# Mutating a minibinder against a Bacteroidota RES domain-containing protein

The target is a RES domain-containing protein from Bacteroidota, possibly one domain of it.

Target sequence: MMLVYRIASCQHINDLSGKGAALYGGRWNSKDIHMVYTAESAALALLETVVHIGKIPERGYCMITIKIPSDKILRTKPDKLPADWHKNPAPDILKTFGDQYIDEGKYVAMQVPSVIMPEGHNFLLNPAHADFKKVKITAQRTLTIDERLLHARGIQ

Starting binder: GSNLTLGVPELLEIFADEPQIMKVFLRVLFEMFREEMGPEEFRELLRDYAEEGAGNPDLQEVVREFMQ

Modelled complex:
């Protein structure tokens, strides 16, 4: 068993169905493919969230710690990815990699390099995998920012 | 659940084992504040961060980068 981390709106933080990724698609999945995006550490999750939304989370964001099986992880090496894997917009071939991992159903998670911090990893969970029943949220924290810092940014 | 306030002590706790990620995070954070606040206000923010993170050499390194 190992721990992974996810930050999202507190309203949806306990939904591990992969519904959001399925609705919009993501870097590693096509629309209609259910996938749960997580980071290997709380530090990485926080960094990716701030970069993705372009600001510090103000209110209504939560972080969960998730315990997952560690014996069925598909580990992706950067040298097996196309040279432009880190670009925005992402090359569509990354969605093919993620879709195939989900459809094969052999692994409960796929480990990929983080675009923001390639030395770090994201874990893309498969909610349809038989071992997903072993996945447990073990902690939840509300993220807040000091109100004095919000005033400095001129937001409000 | 508990609350996590994103002040300097709490950030140093989250990044305790991830100093390289912390430095990238602080650079992103300071760039956002530099663009949103005036030069004097931003320098005061940097001084506050340096004071609150006085025991952390990686935080001090990033503060020094932005003070130049």
């Amino acid at each position: 068993m190992m721990l992974v981390y996810r930050i999202a709106s507190c309203q949806h933080i306990n939904d591990l169905s992969g519904k959001g990724a399925a609705l919009y698609g993501g870097r590693w999945n096509s629309k209609d493919i259910h996938m749960v995006y997580t980071a290997e550490s709380a530090a990485l999750a926080l960094l990716e969230t701030v970069v993705h939304i372009g600001k510090i989370p103000e209110r209504g964001y939560c972080m969960i710690t998730i315990k997952i099986p560690s014996d069925k992880i598909l580990r992706t090496k950067p040298d097996k990815l196309p040279a432009d894997w880190h670009k925005n917009p992402a090359p569509d071939i990354l969605k093919t990699f993620g879709d195939q991992y989900i459809d094969e159903g052999k692994y409960v998670a796929m480990q990929v390099p983080s675009v923001i911090m390639p030395e770090g990893h994201n874990f893309l969970l498969n909610p349809a995998h038989a071992d997903f029943k072993k996945v447990k949220i073990t902690a939840q924290r509300t993220l807040t920012i000091d109100e004095r810092l919000l005033h400095a940014r001129g937001i409000q | 659940g508990s609350n996590l306030t994103l002040g300097v002590p709490e950030l140093l706790e989250i990044f305790a084992d991830e100093p390289q990620i912390m430095k990238v995070f602080l650079r992103v954070l300071f760039e956002m504040f530099r663009e949103e606040m005036g030069p004097e206000e931003f320098r005061e923010l940097l001084r506050d961060y340096a004071e609150e993170g006085a025991g952390n050499p990686d935080l001090q390194e990033v503060v020094r980068e932005f003070m130049q």

All structures and binding effects here are computed predictions; none has been measured.

## Aspartate in place of Ser2, glutamate in place of Arg47

The binder's loop residue Ser2 forms a backbone hydrogen bond with target Thr142, while Arg47, in helix 3, has no lasting target contact. Predicted binding after these mutations is better than that of the starting design. Asp2 keeps the bond and Glu47 stays off the interface, so the contacts leave the gain unexplained. This variant becomes the parent.

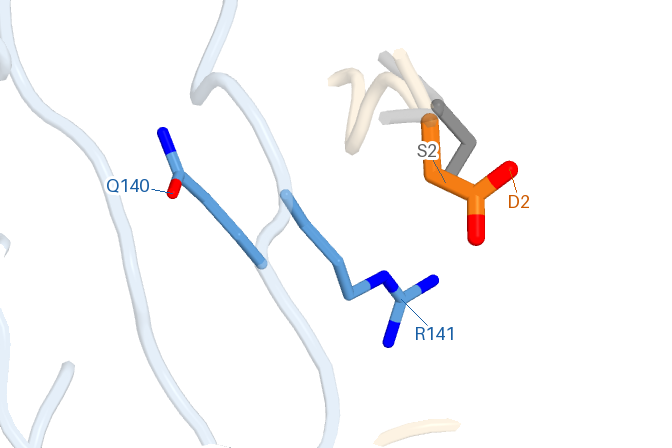
Aspartate (orange) in place of Ser2 (gray), with target Gln140 and Arg141 (blue). Dashes in these pictures mark polar contacts in a single prediction; the text counts only contacts that most of the models share.

## Threonine in place of both Asn3 and Ile21

Asn3, on the binder's strand, grazes target Arg141 and Thr142. Ile21, in helix 2, rests against target Ala43, Leu44, Leu47 and Met117. Following the mutations, the modelled complex is more stable, and both carry forward.

Thr3 also brushes target Thr144, and Thr21 loses only Leu44. Binder Leu6 and Glu18 gain hydrogen bonds to target Asp146 and Ser41, and binder Tyr49 meets target Leu149. The binder may be settling closer, though neither mutation can be credited alone.

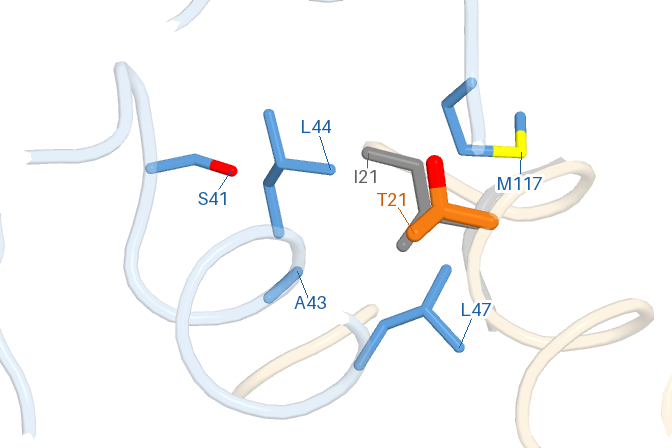
Threonine in place of Ile21, with target Ala43, Leu44, Leu47 and Met117.

## Histidine in place of Tyr49

Tyr49, in binder helix 3, leans on target Leu149. Judged against the parent, histidine confers greatly diminished predicted binding. No reliable pose emerges. In these surroundings, the smaller, more polar ring may be a poor substitute.

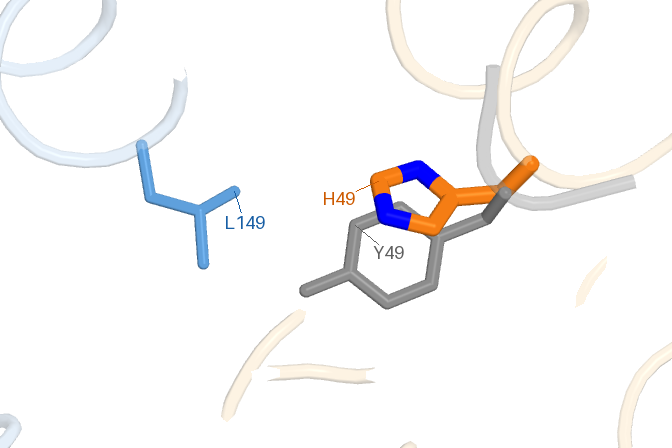
Histidine in place of Tyr49, overlaid on the parent's pose, with target Leu149.

## Lysine in place of Ala16

Ala16 sits in a binder loop without a consistent target contact. For this variant, modelled binding probably improves. Lys16 finds no partner either, so contacts do not explain the result. The lysine stays.

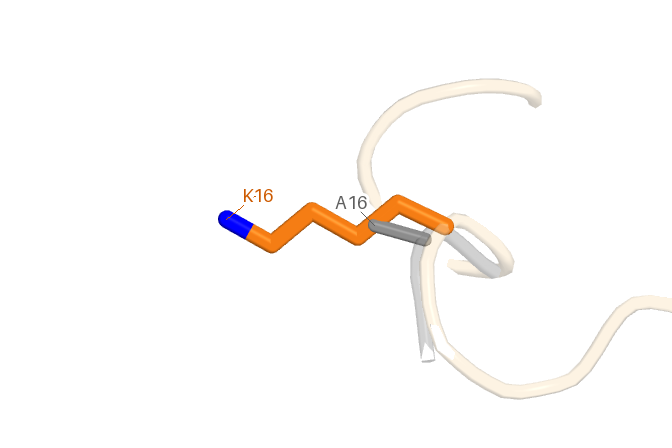
Lysine in place of Ala16, with no target residue nearby.

## Isoleucine in place of Leu6, glutamate in place of Leu11

The binder's strand residue Leu6 touches target Leu46 and pairs its backbone with Thr144 and Asp146. Leu11, in helix 1, grazes the same Leu46. The pair seems unfavorable to predicted binding, so the parent stands. Ile6 keeps those contacts and adds target Ile56, while Glu11 loses touch. Charge beside a hydrophobic patch, or isoleucine's different branching, may be responsible.

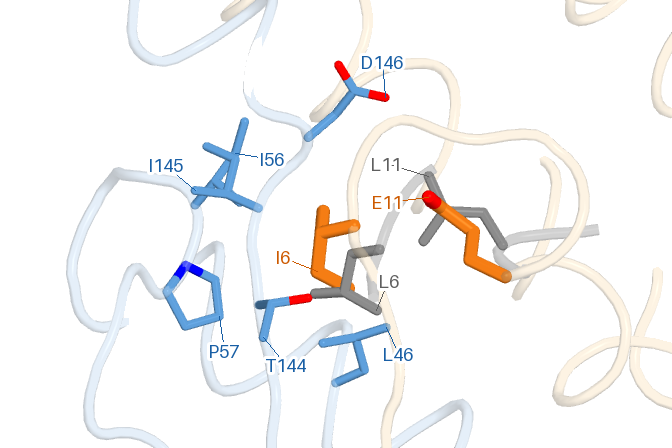
Isoleucine and glutamate in place of Leu6 and Leu11, with target Leu46, Ile56 and Thr144.

## Lysine in place of Leu4, aspartate in place of Glu41

Binder Leu4 lies against target Arg141 and Leu143, its backbone bonded to Thr142 and Thr144. Glu41, in helix 3, skims target Arg153. Predicted binding after these mutations is far worse than the parent's. Lys4 retains only the Thr144 bond, Asp41 loses contact, and flanking backbone bonds to target Thr142 and Asp146 disappear. Losing a hydrophobic anchor plausibly loosens the strand.

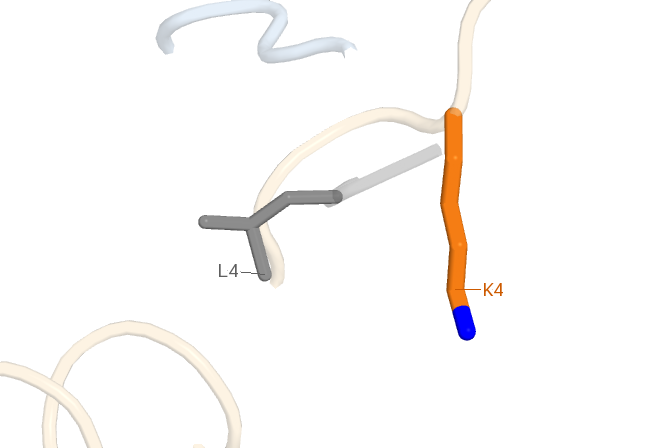
Lysine in place of Leu4, with the parent overlaid on the new pose.

## Tyrosine in place of Leu29, aspartate in place of Glu36, tryptophan in place of Leu45

In binder helix 2, Leu29 contacts target Ile56 and Glu36 forms a salt bridge with target Arg153. Leu45, in helix 3, brushes target Leu149. Following the mutations, the modelled complex is much less stable. Both new rings reach Leu149 and the salt bridge survives, but binder Leu6 loses its bond to target Asp146. The added bulk may strain the fit.

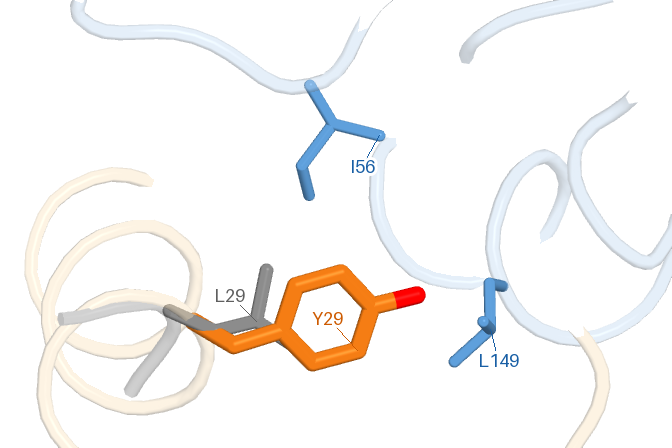
Tyrosine in place of Leu29, with target Ile56 and Leu149.

## Phenylalanine in place of Leu6

Binder Leu6 combines strand pairing with a contact to target Leu46. Against the parent, phenylalanine confers sharply diminished predicted binding. The ring adds target Ile145, but the pose shifts, the Asp146 bond breaks, and binder helix 2 loses contacts along target Gly54 to Ile56. The ring appears too large for this site.

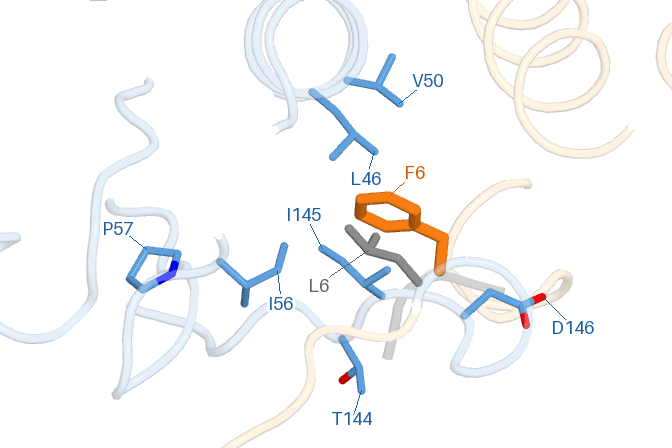
Phenylalanine in place of Leu6, with target Leu46, Ile56, Ile145 and Asp146.

## Histidine in place of Tyr49, again

In the unchanged parent, Tyr49 still rests on target Leu149. For this variant, modelled binding deteriorates severely. Again there is no dependable pose from which to read a cause.

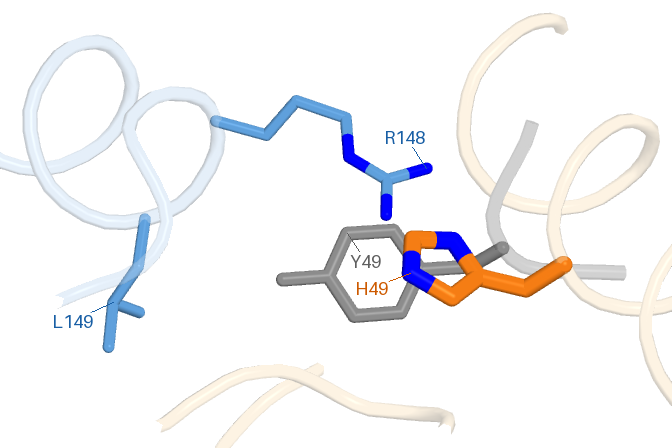
Histidine in place of Tyr49, with target Arg148 and Leu149.

## Isoleucine in place of Thr3, valine in place of Ile14

Binder Thr3 lies against target Thr144, and Ile14, in helix 1, covers target Ala42 and Ala43. Together, the mutations seem unfavorable to predicted binding. Val14 keeps both alanines, while Ile3 only grazes the target strand. Looser packing may outweigh new contacts from binder helix 3, including a salt bridge between Asp48 and target Arg148.

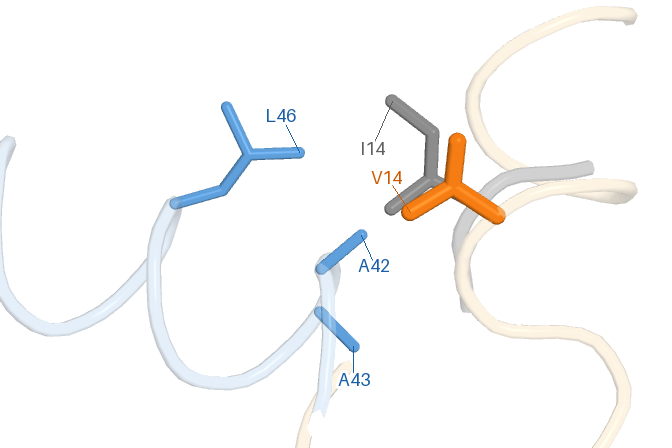
Valine in place of Ile14, with target Ala42, Ala43 and Leu46.

## Tryptophan in place of Leu6, tyrosine in place of Leu45

Binder Leu6 meets target Leu46 and bonds to Thr144 and Asp146; binder Leu45 lightly touches target Leu149. Predicted binding after these mutations is far worse than the parent's. Tyr45 gains a hydrogen bond to the Leu149 backbone, but Trp6 lies against target Thr144 and Ile145, giving up Leu46 and its backbone bonds. Bulk probably disrupts the strand pairing again.

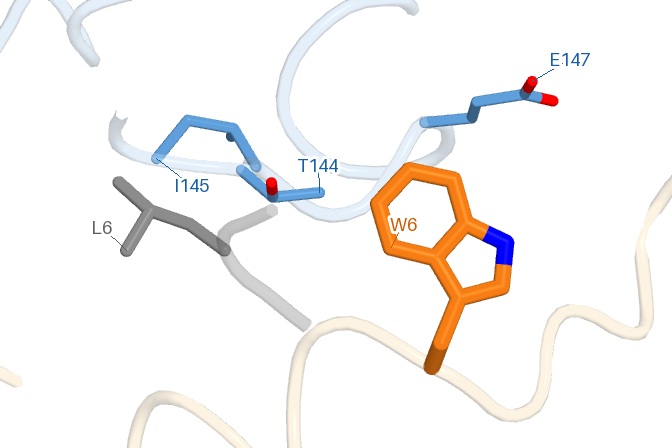
Tryptophan in place of Leu6, with the parent overlaid on the new pose near target Thr144 and Ile145.

## Lysine in place of Phe25

Phe25, in binder helix 2, nestles among target Leu46, Leu47 and Val50. Following the mutation, the modelled complex is far less stable. No convincing pose is found, likely because burying a charge in this hydrophobic patch is costly.

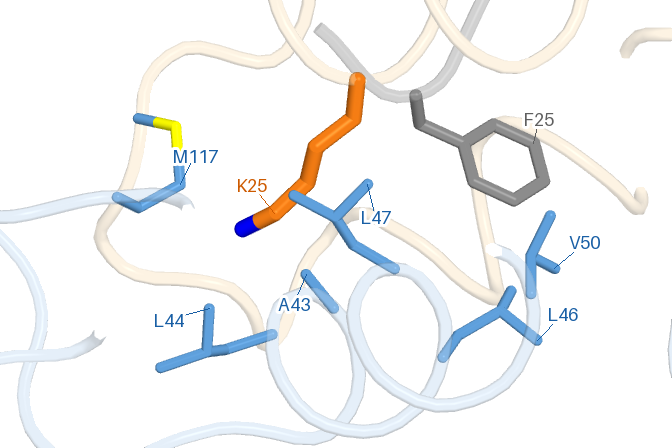
Lysine in place of Phe25, overlaid on the parent's pose, with target Leu46, Leu47 and Val50.

## Methionine in place of Gln60

Gln60, in binder helix 4, has no persistent target contact. Relative to the parent, methionine confers diminished predicted binding. Met60 also stays clear, yet binder Leu6 loses its bond to target Asp146. The effect is presumably indirect.

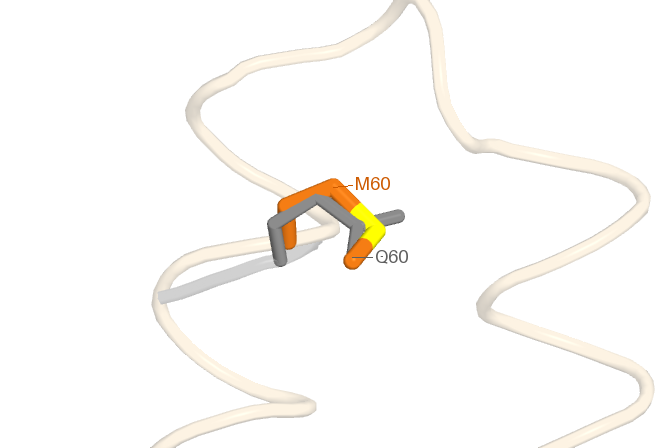
Methionine in place of Gln60, with no target residue nearby.

## Tryptophan in place of Asp2, arginine in place of Gly7, leucine in place of Glu18

All three occupy binder loops. Asp2 and Glu18 hydrogen-bond to target Thr142 and Ser41, and Gly7 skims target Asp146 and Leu149. For this variant, modelled binding deteriorates greatly. With no trustworthy pose, crowding beside the strand and loss of the Ser41 bond remain only possible causes.

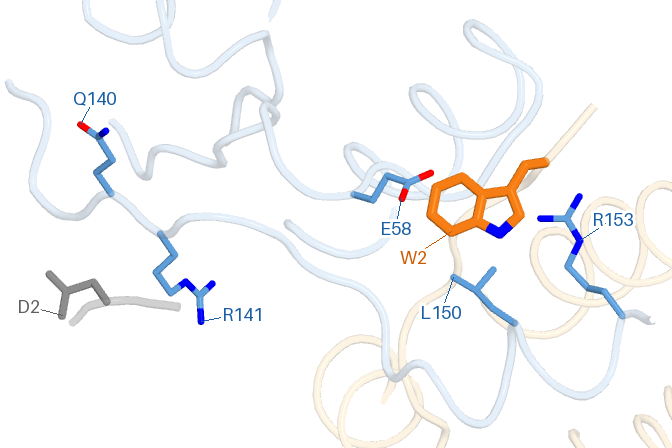
Tryptophan in place of Asp2, overlaid on the parent's pose, with target Gln140 and Arg141.

## Tryptophan in place of Leu4, tyrosine in place of Leu6, asparagine in place of Met37

The binder's strand leucines contact target Arg141, Leu143 and Leu46, while its loop residue Met37 touches target Ala152 and Arg153. The combination seems highly unfavorable to predicted binding. The binder cannot be placed reliably. Large rings on the strand are plausible culprits, given the earlier aromatics at position 6.

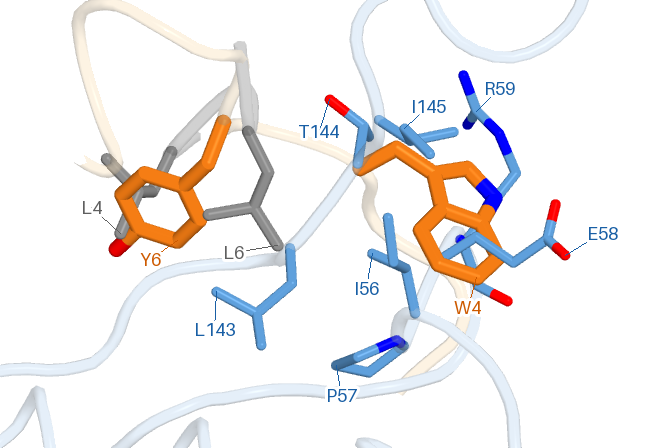
Tryptophan and tyrosine in place of Leu4 and Leu6, overlaid on the parent's pose, with target Ile56, Leu143 and Ile145.

## Leucine in place of Phe33, histidine in place of Tyr49, arginine in place of Glu51

Phe33, in binder helix 2, lies against target Arg153. In helix 3, Tyr49 meets target Leu149 and Glu51 has no regular target partner. Predicted binding after these mutations is better than the parent's, and all three carry forward.

Leu33 contacts target Leu150, and His49 both touches Leu149 and hydrogen-bonds to its backbone. Binder Leu11 and Leu29 also close around Leu149, while binder Phe25 reaches target Ile56. Histidine alone fares badly, so its effect depends on its companions. Perhaps the smaller Leu33 makes room for this target helix, although Arg51 may also contribute.

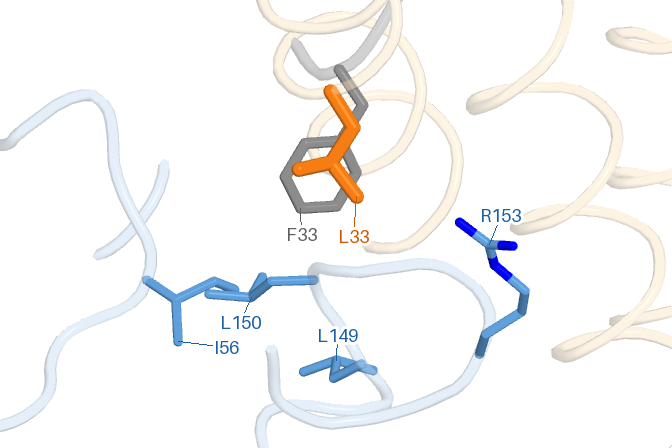
Leucine in place of Phe33, with target Leu149, Leu150 and Arg153.

## Isoleucine in place of Glu41

In the new parent, Glu41 just reaches target Ala152. Following the mutation, the modelled complex is less stable. Ile41 makes the same faint contact, and binder Glu52 comes close to target Asp146. Charge repulsion and a hydrophobic side chain with little to cover may both contribute.

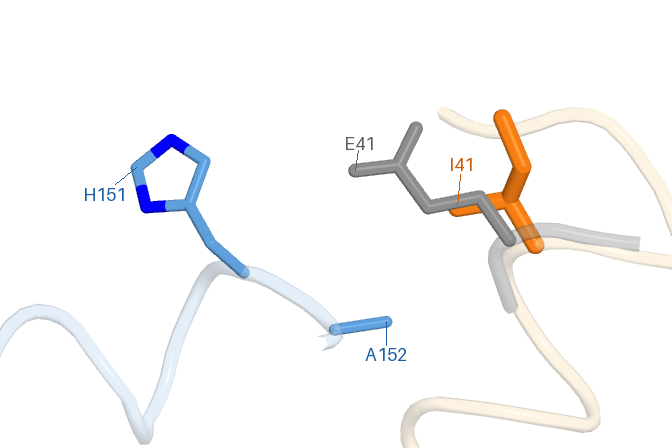
Isoleucine in place of Glu41, with target His151 and Ala152.

## The final design and what the target favors

The best design carries Asp2, Thr3, Lys16, Thr21, Leu33, Glu47, His49 and Arg51. It is predicted to bind far better than the start, with a confidently modelled interface.

Final binder: GDTLTLGVPELLEIFKDEPQTMKVFLRVLFEMLREEMGPEEFRELLEDHAREGAGNPDLQEVVREFMQ

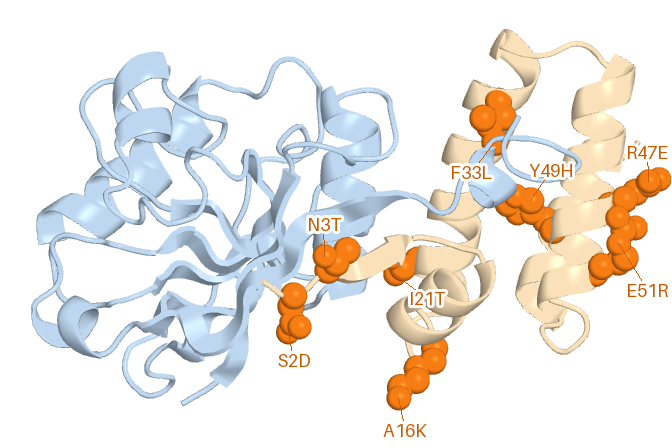
The final complex, with the target pale blue, the binder pale orange and mutated side chains as orange spheres.

The predictions favor a binder strand paired with the backbone of target Thr142, Thr144 and Asp146, anchored by leucines at binder positions 4 and 6. They also favor a hydrophobic helix face, centered on binder Phe25, over target Leu46, Leu47, Val50 and Ile56. Threonine fits at binder position 21, with Glu18 bonding to target Ser41 nearby. Around target Leu149 and Leu150, the preferred arrangement has leucines at binder positions 11, 29, 33 and 45, with His49 favored only in the company of Leu33 and Arg51.

The predictions argue against aromatic rings at binder position 6 and lysine at 25. Less certainly, since these come with other mutations, they disfavor charge at 4 or 11 and large rings at 4, 29 or 45. Extra contacts elsewhere do not compensate in variants that lose part of the strand pairing.